# Side-chain swaps in a nanobody against the molybdopterin synthase sulfur carrier subunit

On the molybdopterin synthase sulfur carrier subunit, a short strand runs into a loop and then a helix. Together they form a patch of leucine and isoleucine side chains, accessible backbone, glutamates and a lysine. This was the surface the nanobody covered. All structures and binding outcomes here were computed, and none was measured in an experiment.

Target sequence: MLDVKYFGAVAEKTKVDGETLAISNLSLQELVDELEQKYDLSSLSYSIAVNQKMVQDTNSYMLMSNDVVALLPPFAGG

Starting nanobody: QVQLQESGGGLVQAGGSLRLSCAVSGIRIRFSTMYWYRQAPGKQRELVAIIDGDDDTEYADSAKGRFTISRDNTKNTVYLQMDNLKPEDTAVYYCNAEYFTDEYWGQGTQVTVSS

Modelled complex:
């Protein structure tokens, strides 16, 4: 089981605040690719956290059961 | 658009076998929980088998030991292998997909098991 959570501008595109997937054998990049295709997110700037820890390299991050993936819009101050 | 198309049904003698297929387009079943249901005339639709995105499976008691759900993510297709068929397995069999928060149904395929 994976939990996915959407915030700010991301949640406005998904029309939901999150969802649960009955899947755990995939890389973070695979999940991100599918979410971008499903919700048309490729035009948005956002960051990804897994279990409240930011992840930069989505290609090498392997998701585990009960992971929580958050798609976070950018914060001001940058 | 998402489409689920069942095939492989037909008439078979008791004790025989059939393999049902559910070809899916518009979504990737890799990210789906896939279900087989059946509905006999005059009866409520009942769950037969489940396969989730990790290939974990569950079966109704009536199907255990005789039916096997599987999938091929490359072909985006789910299967139900039905062995040792009985007349009480006669029903319309439906494929169902749970993809994120969305749900999709096929039109069904008729399975008739003669004694």
């Amino acid at each position: 089981m994976l939990d996915v959570k959407y915030f700010g501008a991301v949640a406005e595109k998904t029309k939901v605040d999150g969802e649960t997937l009955a899947i755990s054998n995939l890389s973070l990049q695979e999940l991100v690719d599918e979410l971008e295709q499903k919700y048309d997110l490729s035009s948005l700037s956002y960051s990804i956290a897994v279990n409240q820890k930011m992840v930069q390299d989505t290609n090498s991050y392997m998701l585990m059961s009960n992971d929580v993936v958050a798609l976070l819009p950018p914060f001001a101050g940058g | 658009q998402v489409q689920l198309q069942e095939s492989g049904g037909g008439l078979v003698q008791a004790g025989g076998s059939l393999r049902l297929s559910c070809a899916v387009s518009g979504i990737r079943i890799r990210f789906s929980t896939m279900y087989w249901y059946r509905q006999a005339p005059g009866k409520q639709r009942e769950l037969v088998a489940i396969i989730d995105g990790d290939d974990d499976t569950e079966y109704a008691d009536s199907a255990k030991g005789r039916f096997t759900i599987s999938r091929d993510n490359t072909k985006n297709t789910v299967y139900l292998q039905m062995d040792n068929l009985k007349p009480e397995d006669t029903a319309v069999y439906y494929c169902n997909a749970e993809y994120f928060t969305d749900e999709y149904w096929g039109q069904g395929t008729q399975v008739t098991v003669s004694s």

Numbering runs sequentially along each chain, without an antibody scheme.

All three binding loops touched the target at the start. In CDR1, Arg28, Arg30 and Phe31 met the target's loop and helix. In CDR2, Asp52, Gly53 and Asp54 followed the target from Ala22 to Asn25. In CDR3, Tyr99 through Asp102 spanned its strand and helix. Each design was made from, and compared with, the best one so far, called the parent sequence.

## Phenylalanine 100 to leucine

Predicted affinity fell below that of the parent sequence with this CDR3 swap. The phenylalanine had rested against the target's Glu19, Leu21, Glu34, Leu35 and Lys38, and leucine kept all but Glu34. The binder's Asp54 also lost a hydrogen bond. A broad ring probably filled the space between strand and helix better.

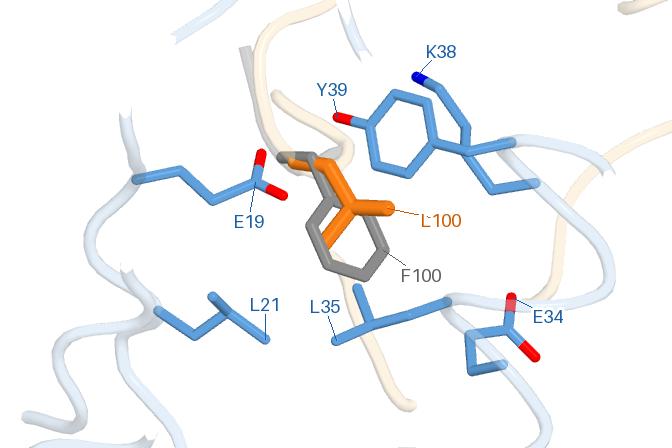
Phenylalanine 100 (gray) to leucine (orange), with target residues including Glu19, Leu21, Glu34 and Lys38 in blue. Only one of the repeated predictions is pictured each time, with dashes for its possible hydrogen bonds; a bond that most other predictions lack is treated as absent in the text.

## Glycine 53 to serine and aspartate 54 to asparagine

Against the parent sequence, this CDR2 pair was predicted to bind worse. Gly53 had formed a backbone hydrogen bond with the target's Ala22, whereas serine only grazed the loop. Asn54 still bonded to the target's Ser24 but lost aspartate's bonds to the loop backbone, perhaps because a carboxylate better suits backbone NH groups.

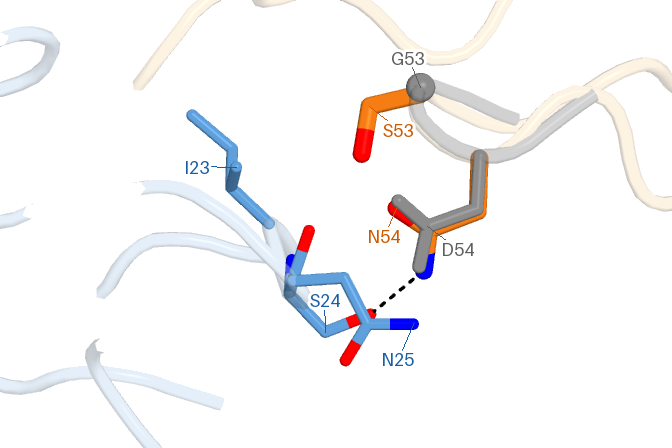
Glycine 53 to serine and aspartate 54 to asparagine by target Ile23, Ser24 and Asn25, with the old binder overlaid on the new pose.

## Arginine 28 to lysine, tyrosine 99 to arginine and aspartate 102 to tyrosine

Under these swaps, the modelled interface became far weaker, with no reliable placement of the nanobody. Arg28 and Tyr99 had held the target's Glu34, and Asp102 had paired with its Lys38. Removing an acid while adding a positive charge near that lysine may have hurt.

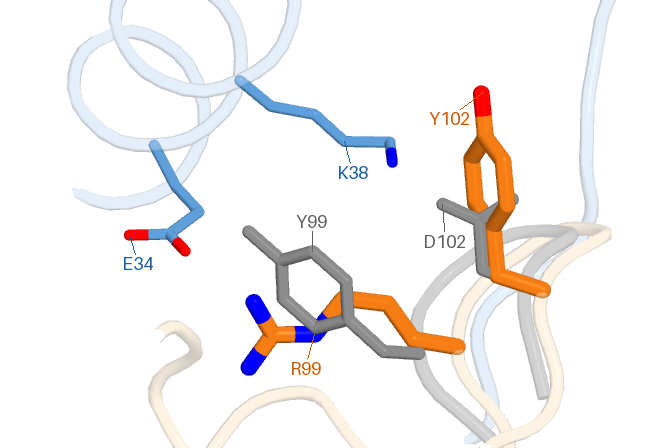
Tyrosine 99 to arginine and aspartate 102 to tyrosine, overlaid on the parent pose by target Glu34 and Lys38.

## Arginine 28 to isoleucine, arginine 30 to leucine and tyrosine 99 to valine

Expected affinity was severely compromised, and the binding geometry was uncertain. The original side chains had made polar bonds to the target's Glu34 and Asn25 backbone, which none of these hydrocarbon replacements could supply.

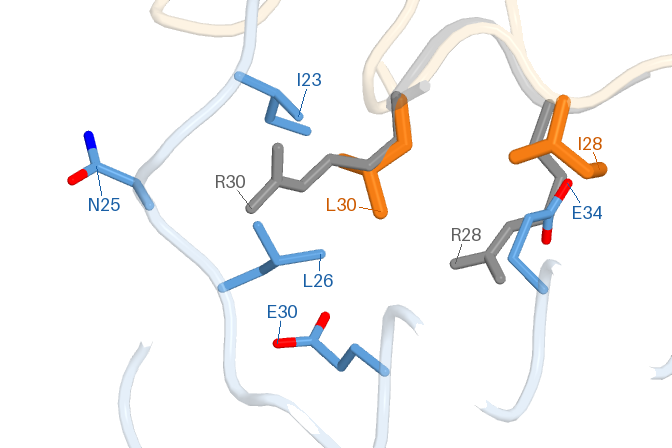
Arginine 28 to isoleucine and arginine 30 to leucine, overlaid on the parent pose by target Ile23, Asn25 and Glu34.

## Aspartate 52 to alanine, phenylalanine 100 to histidine and aspartate 102 to glutamine

Computed affinity dropped sharply, and no trustworthy complex emerged. The swaps shortened a side chain touching the target's Ala22, made the ring beside its leucines more polar, and neutralized the partner of its Lys38. Any of these could have contributed.

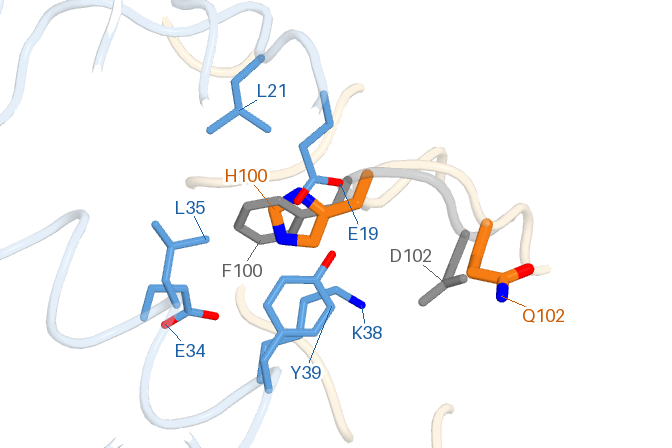
Phenylalanine 100 to histidine and aspartate 102 to glutamine, overlaid on the parent pose by target Leu21, Leu35 and Lys38.

## Aspartate 52 to isoleucine, aspartate 54 to glutamine and tyrosine 99 to tryptophan

Predicted binding was far worse than for the parent sequence, with the nanobody's position unresolved. Glutamine may have been too long to copy Asp54's bonds to the target's Ser24 and Asn25, and tryptophan lacked tyrosine's hydroxyl.

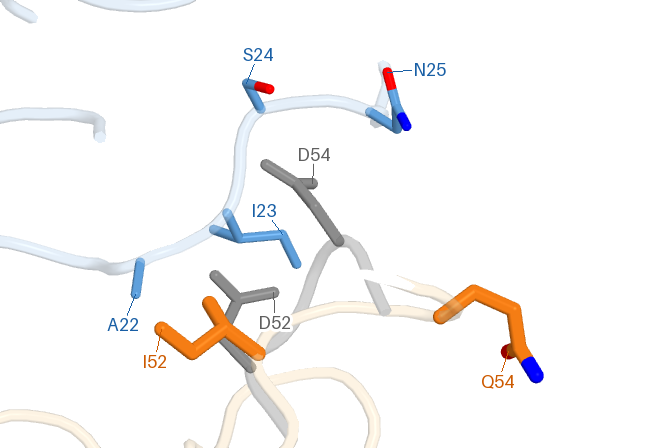
Aspartate 52 to isoleucine and aspartate 54 to glutamine, overlaid on the parent pose by target Ala22 through Asn25.

## Phenylalanine 31 to tyrosine, glycine 53 to phenylalanine and tyrosine 99 to leucine

With all three loops changed, the predicted interface weakened greatly and could not be placed with confidence. A ring at position 53 may have crowded the backbone pairing with the target's Ala22, while leucine could not hydrogen bond to its Glu34.

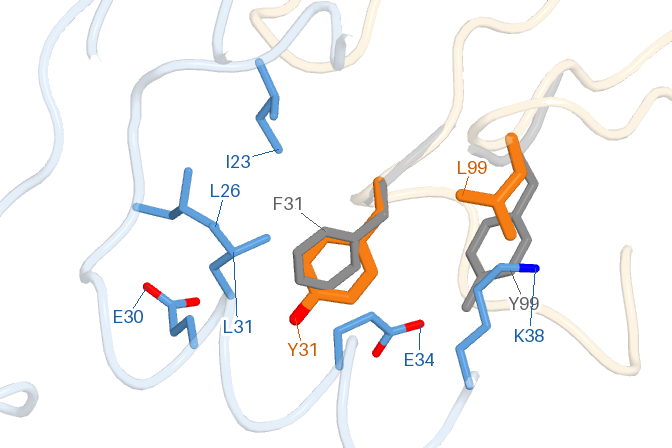
Phenylalanine 31 to tyrosine and tyrosine 99 to leucine, overlaid on the parent pose by target Leu26, Glu34 and Lys38.

## Arginine 28 to lysine, glycine 53 to methionine and threonine 101 to lysine

Modelled affinity was compromised in this design. Lys28 preserved the salt bridge to the target's Glu34, but Met53 lost glycine's backbone bond. Lys101 reached the target's Val16 and Tyr39 while bringing a like charge near its Lys38, a possible further cost.

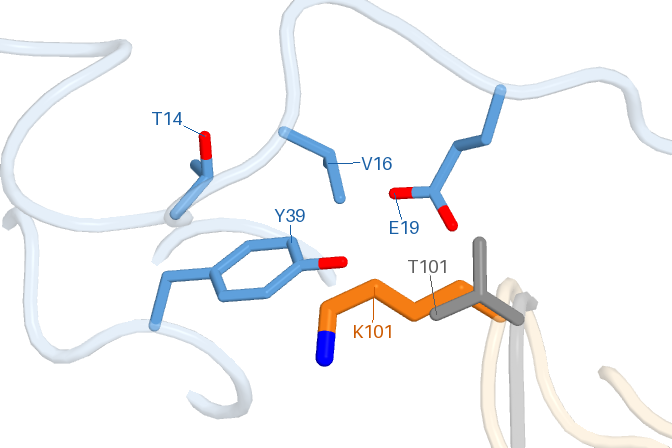
Threonine 101 to lysine by target Thr14, Val16, Glu19 and Tyr39.

## Glycine 53 to methionine

On its own, this swap diminished predicted affinity. Methionine lay against the target's Leu21, Ala22 and Ile23, but the backbone bond to Ala22 disappeared, as did the one from binder Thr101 to target Glu19. Extra packing apparently could not replace the close approach that glycine allowed.

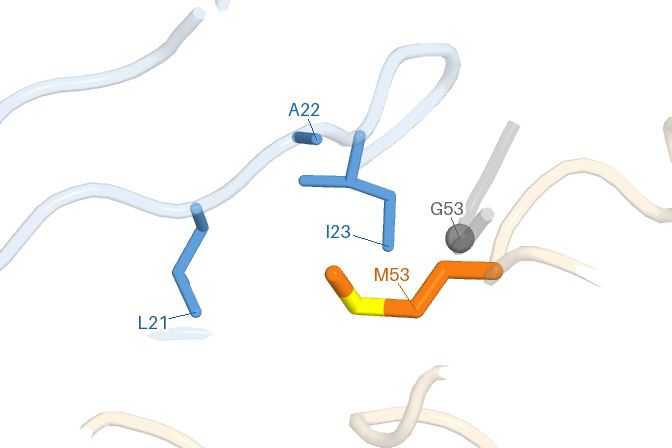
Glycine 53 to methionine by target Leu21, Ala22 and Ile23.

## Tyrosine 99 to asparagine

Compared with the parent sequence, this design was computed to bind worse. Tyrosine had hydrogen bonded to the target's Glu34 and leaned on both Glu34 and Lys38. Asparagine, probably too short, merely brushed the lysine, and the binder's Thr101 let go of target Glu19.

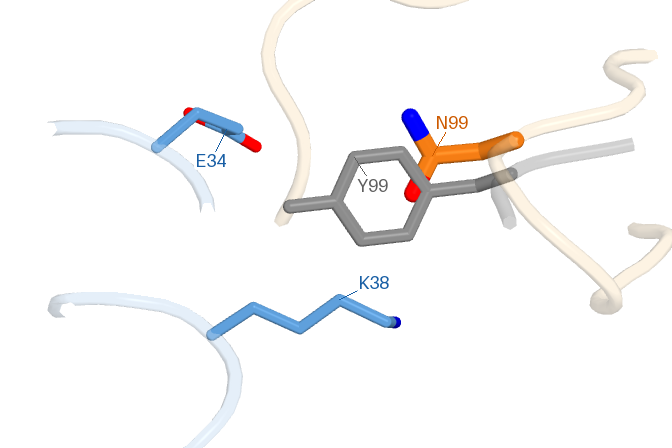
Tyrosine 99 to asparagine by target Glu34 and Lys38.

## Aspartate 52 to isoleucine and tyrosine 99 to arginine

Under this pair, the modelled interface became much weaker, leaving no dependable structure. Arginine might have suited the target's Glu34, but tyrosine had also touched its positive Lys38. That possible repulsion could not be separated from the effect of isoleucine beside the target's Ala22.

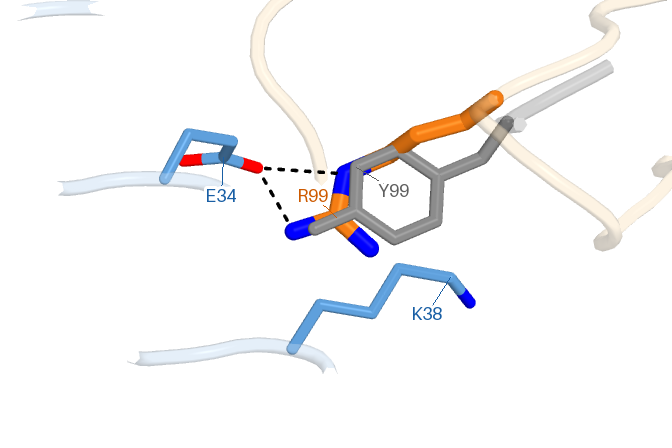
Tyrosine 99 to arginine by target Glu34 and Lys38.

## Threonine 101 to valine

Predicted affinity improved, and this design became the parent sequence. Valine kept threonine's packing and backbone hydrogen bond with the target's Glu19 and added contact with its Val16. The binder's Phe31 also reached target Ile23. Trading a hydroxyl for a methyl plausibly suited the nonpolar Val16 with little change in shape.

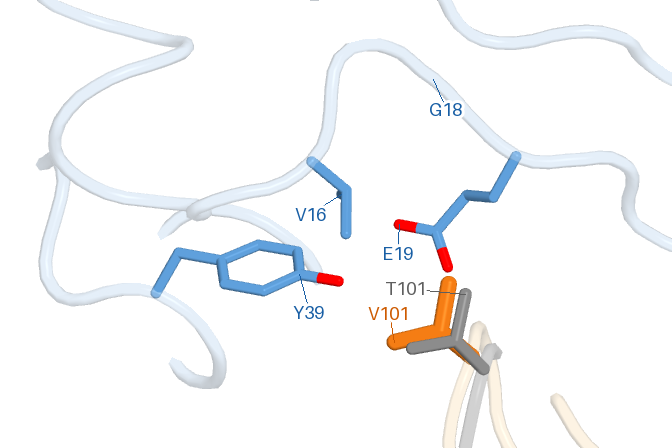
Threonine 101 to valine by target Val16, Gly18, Glu19 and Tyr39.

## Phenylalanine 31 to asparagine

Expected affinity fell steeply with this CDR1 swap, and no convincing pose remained. The ring had nestled among the target's Ile23, Leu26, Glu30 and Glu34. A small polar amide was probably poor cover for the hydrophobic part of that patch.

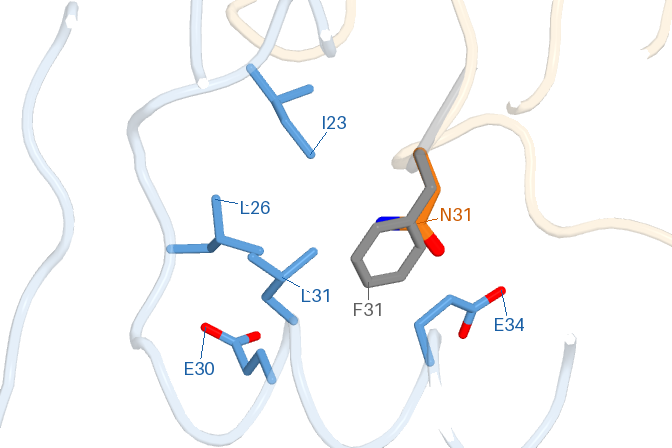
Phenylalanine 31 to asparagine, overlaid on the parent pose by target Ile23, Leu26, Glu30 and Glu34.

## Aspartate 52 to asparagine

Predicted binding was about equivalent to that of the parent sequence, which stayed unchanged. Both side chains rested on the target's Ala22, suggesting that the charge mattered little here.

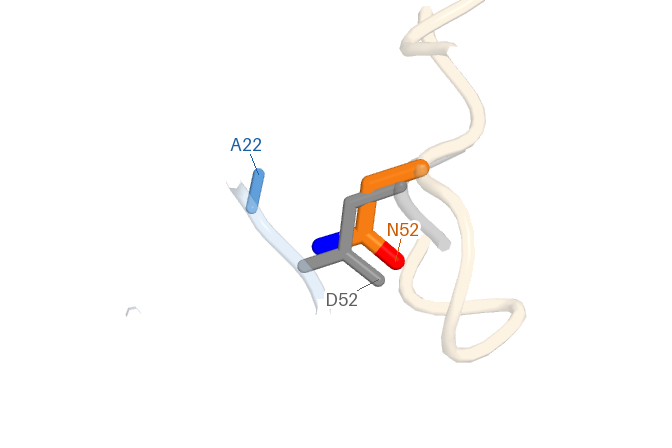
Aspartate 52 to asparagine by target Ala22.

## Glycine 53 to serine, aspartate 54 to glutamate and tyrosine 99 to isoleucine

These swaps left the computed interface far weaker and its arrangement in doubt. The larger CDR2 residues may have disturbed the hydrogen bonds along the target's loop, and isoleucine offered no hydroxyl to its Glu34.

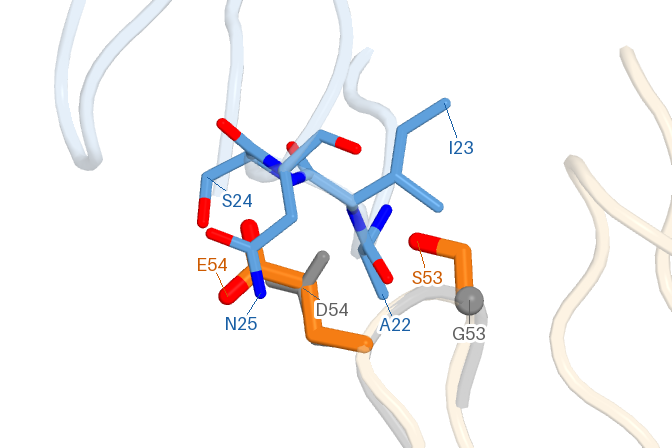
Glycine 53 to serine and aspartate 54 to glutamate, overlaid on the parent pose by target Ala22 through Asn25.

## Tyrosine 99 to aspartate

Modelled affinity was badly compromised. Aspartate formed a salt bridge with the target's Lys38 but put a negative charge beside its Glu34, tyrosine's former hydrogen bond partner. Repulsion probably outweighed the new pairing. The binder's Arg30 and Asp54 also lost their bonds to the target's Asn25 backbone.

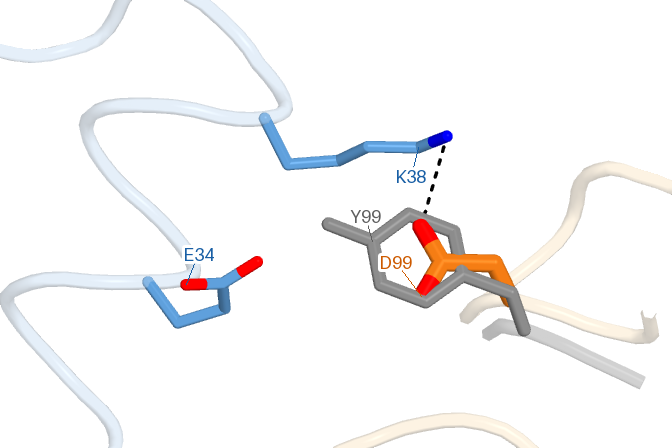
Tyrosine 99 to aspartate by target Glu34 and Lys38.

## Arginine 28 to asparagine and valine 101 to proline

Predicted affinity rose above that of the parent sequence, and both swaps were carried forward. Asn28 gave up the salt bridge to the target's Glu34, and Pro101 lost valine's hold on its Val16 and Glu19. Meanwhile, the binder's Arg30 gained contact with target Ile23 and a salt bridge to target Glu30. Its Phe100 left the target's Leu21, Glu34 and Leu35 for Val16. Proline may have stiffened CDR3 favorably, but neither swap was tested alone.

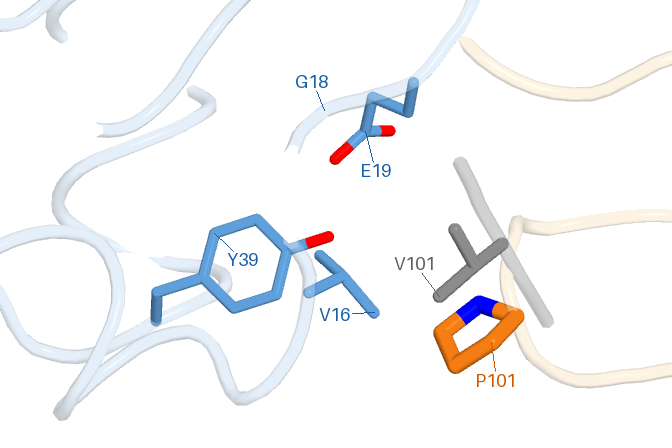
Valine 101 to proline by target Val16, Gly18, Glu19 and Tyr39.

## Serine 32 to alanine, threonine 33 to valine and aspartate 56 to glutamate

This design was predicted to bind better than the parent sequence and replaced it. Before and after, position 33 in CDR1 only skimmed the target's Ala22, while positions 32 and 56 made no lasting contact. The contacts did not explain the gain.

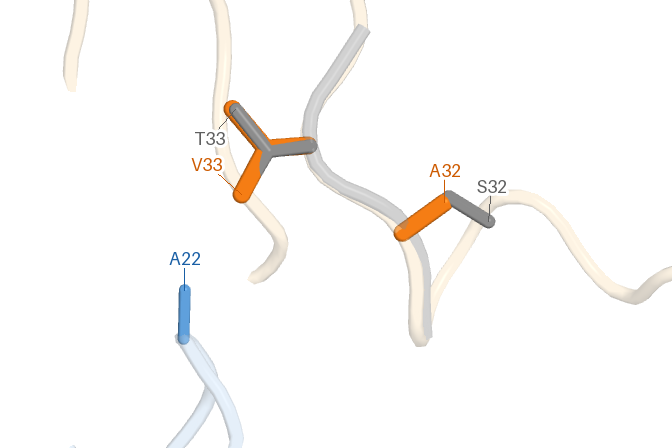
Serine 32 to alanine and threonine 33 to valine, with target Ala22.

## Asparagine 28 to arginine, phenylalanine 31 to leucine and aspartate 52 to phenylalanine

Under these swaps, the predicted interface became far weaker. Arg28 regained its salt bridge to the target's Glu34, but the binder's new leucine touched target Leu21 instead of Leu26, and Phe52 scarcely reached target Ala22. The binder's Arg30 also lost its contacts with the target's Ile23, Asn25 and Glu30, which may have cost more than the restored bridge returned.

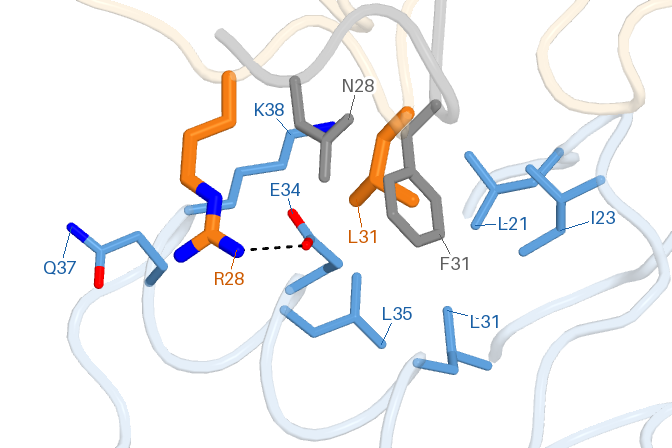
Asparagine 28 to arginine and phenylalanine 31 to leucine by target Leu21, Ile23, Glu34 and Gln37.

## What this target wants from a binder

The best design combined arginine 28 to asparagine, serine 32 to alanine, threonine 33 to valine, aspartate 56 to glutamate and threonine 101 to proline, by way of valine. It was predicted to bind far better than the start, with a confidently modelled interface.

Final nanobody: QVQLQESGGGLVQAGGSLRLSCAVSGINIRFAVMYWYRQAPGKQRELVAIIDGDDETEYADSAKGRFTISRDNTKNTVYLQMDNLKPEDTAVYYCNAEYFPDEYWGQGTQVTVSS

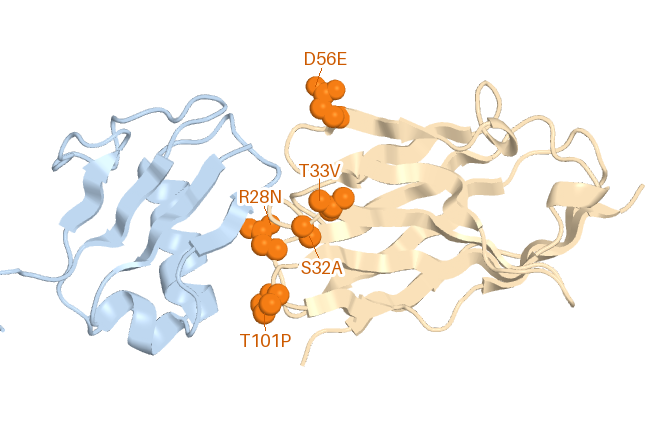
The final complex, with the target pale blue, the binder pale orange and side chains that differ from the start as orange spheres.

Along the target's loop, the predictions favored close hydrogen bonding: a tiny Gly53 against the target's Ala22 backbone, and a short, acidic Asp54 against its Ser24 and Asn25, although Asp54 was never changed alone. Binder position 52 accepted either aspartate or asparagine. The binder's long, positive Arg30 linked the same loop to the target's Glu30.

They also favored three aromatic binder residues: Phe31 over the target's Ile23 and Leu26, Phe100 beside its Val16 and Glu19, and Tyr99 as a neutral hydrogen bonding ring across its Glu34 and Lys38. Position 101 did well with valine, and with proline alongside Asn28. The swaps to avoid, by these predictions, were those that put bulk at position 53, removed any of the three rings, or placed a charge at position 99, between two oppositely charged target residues.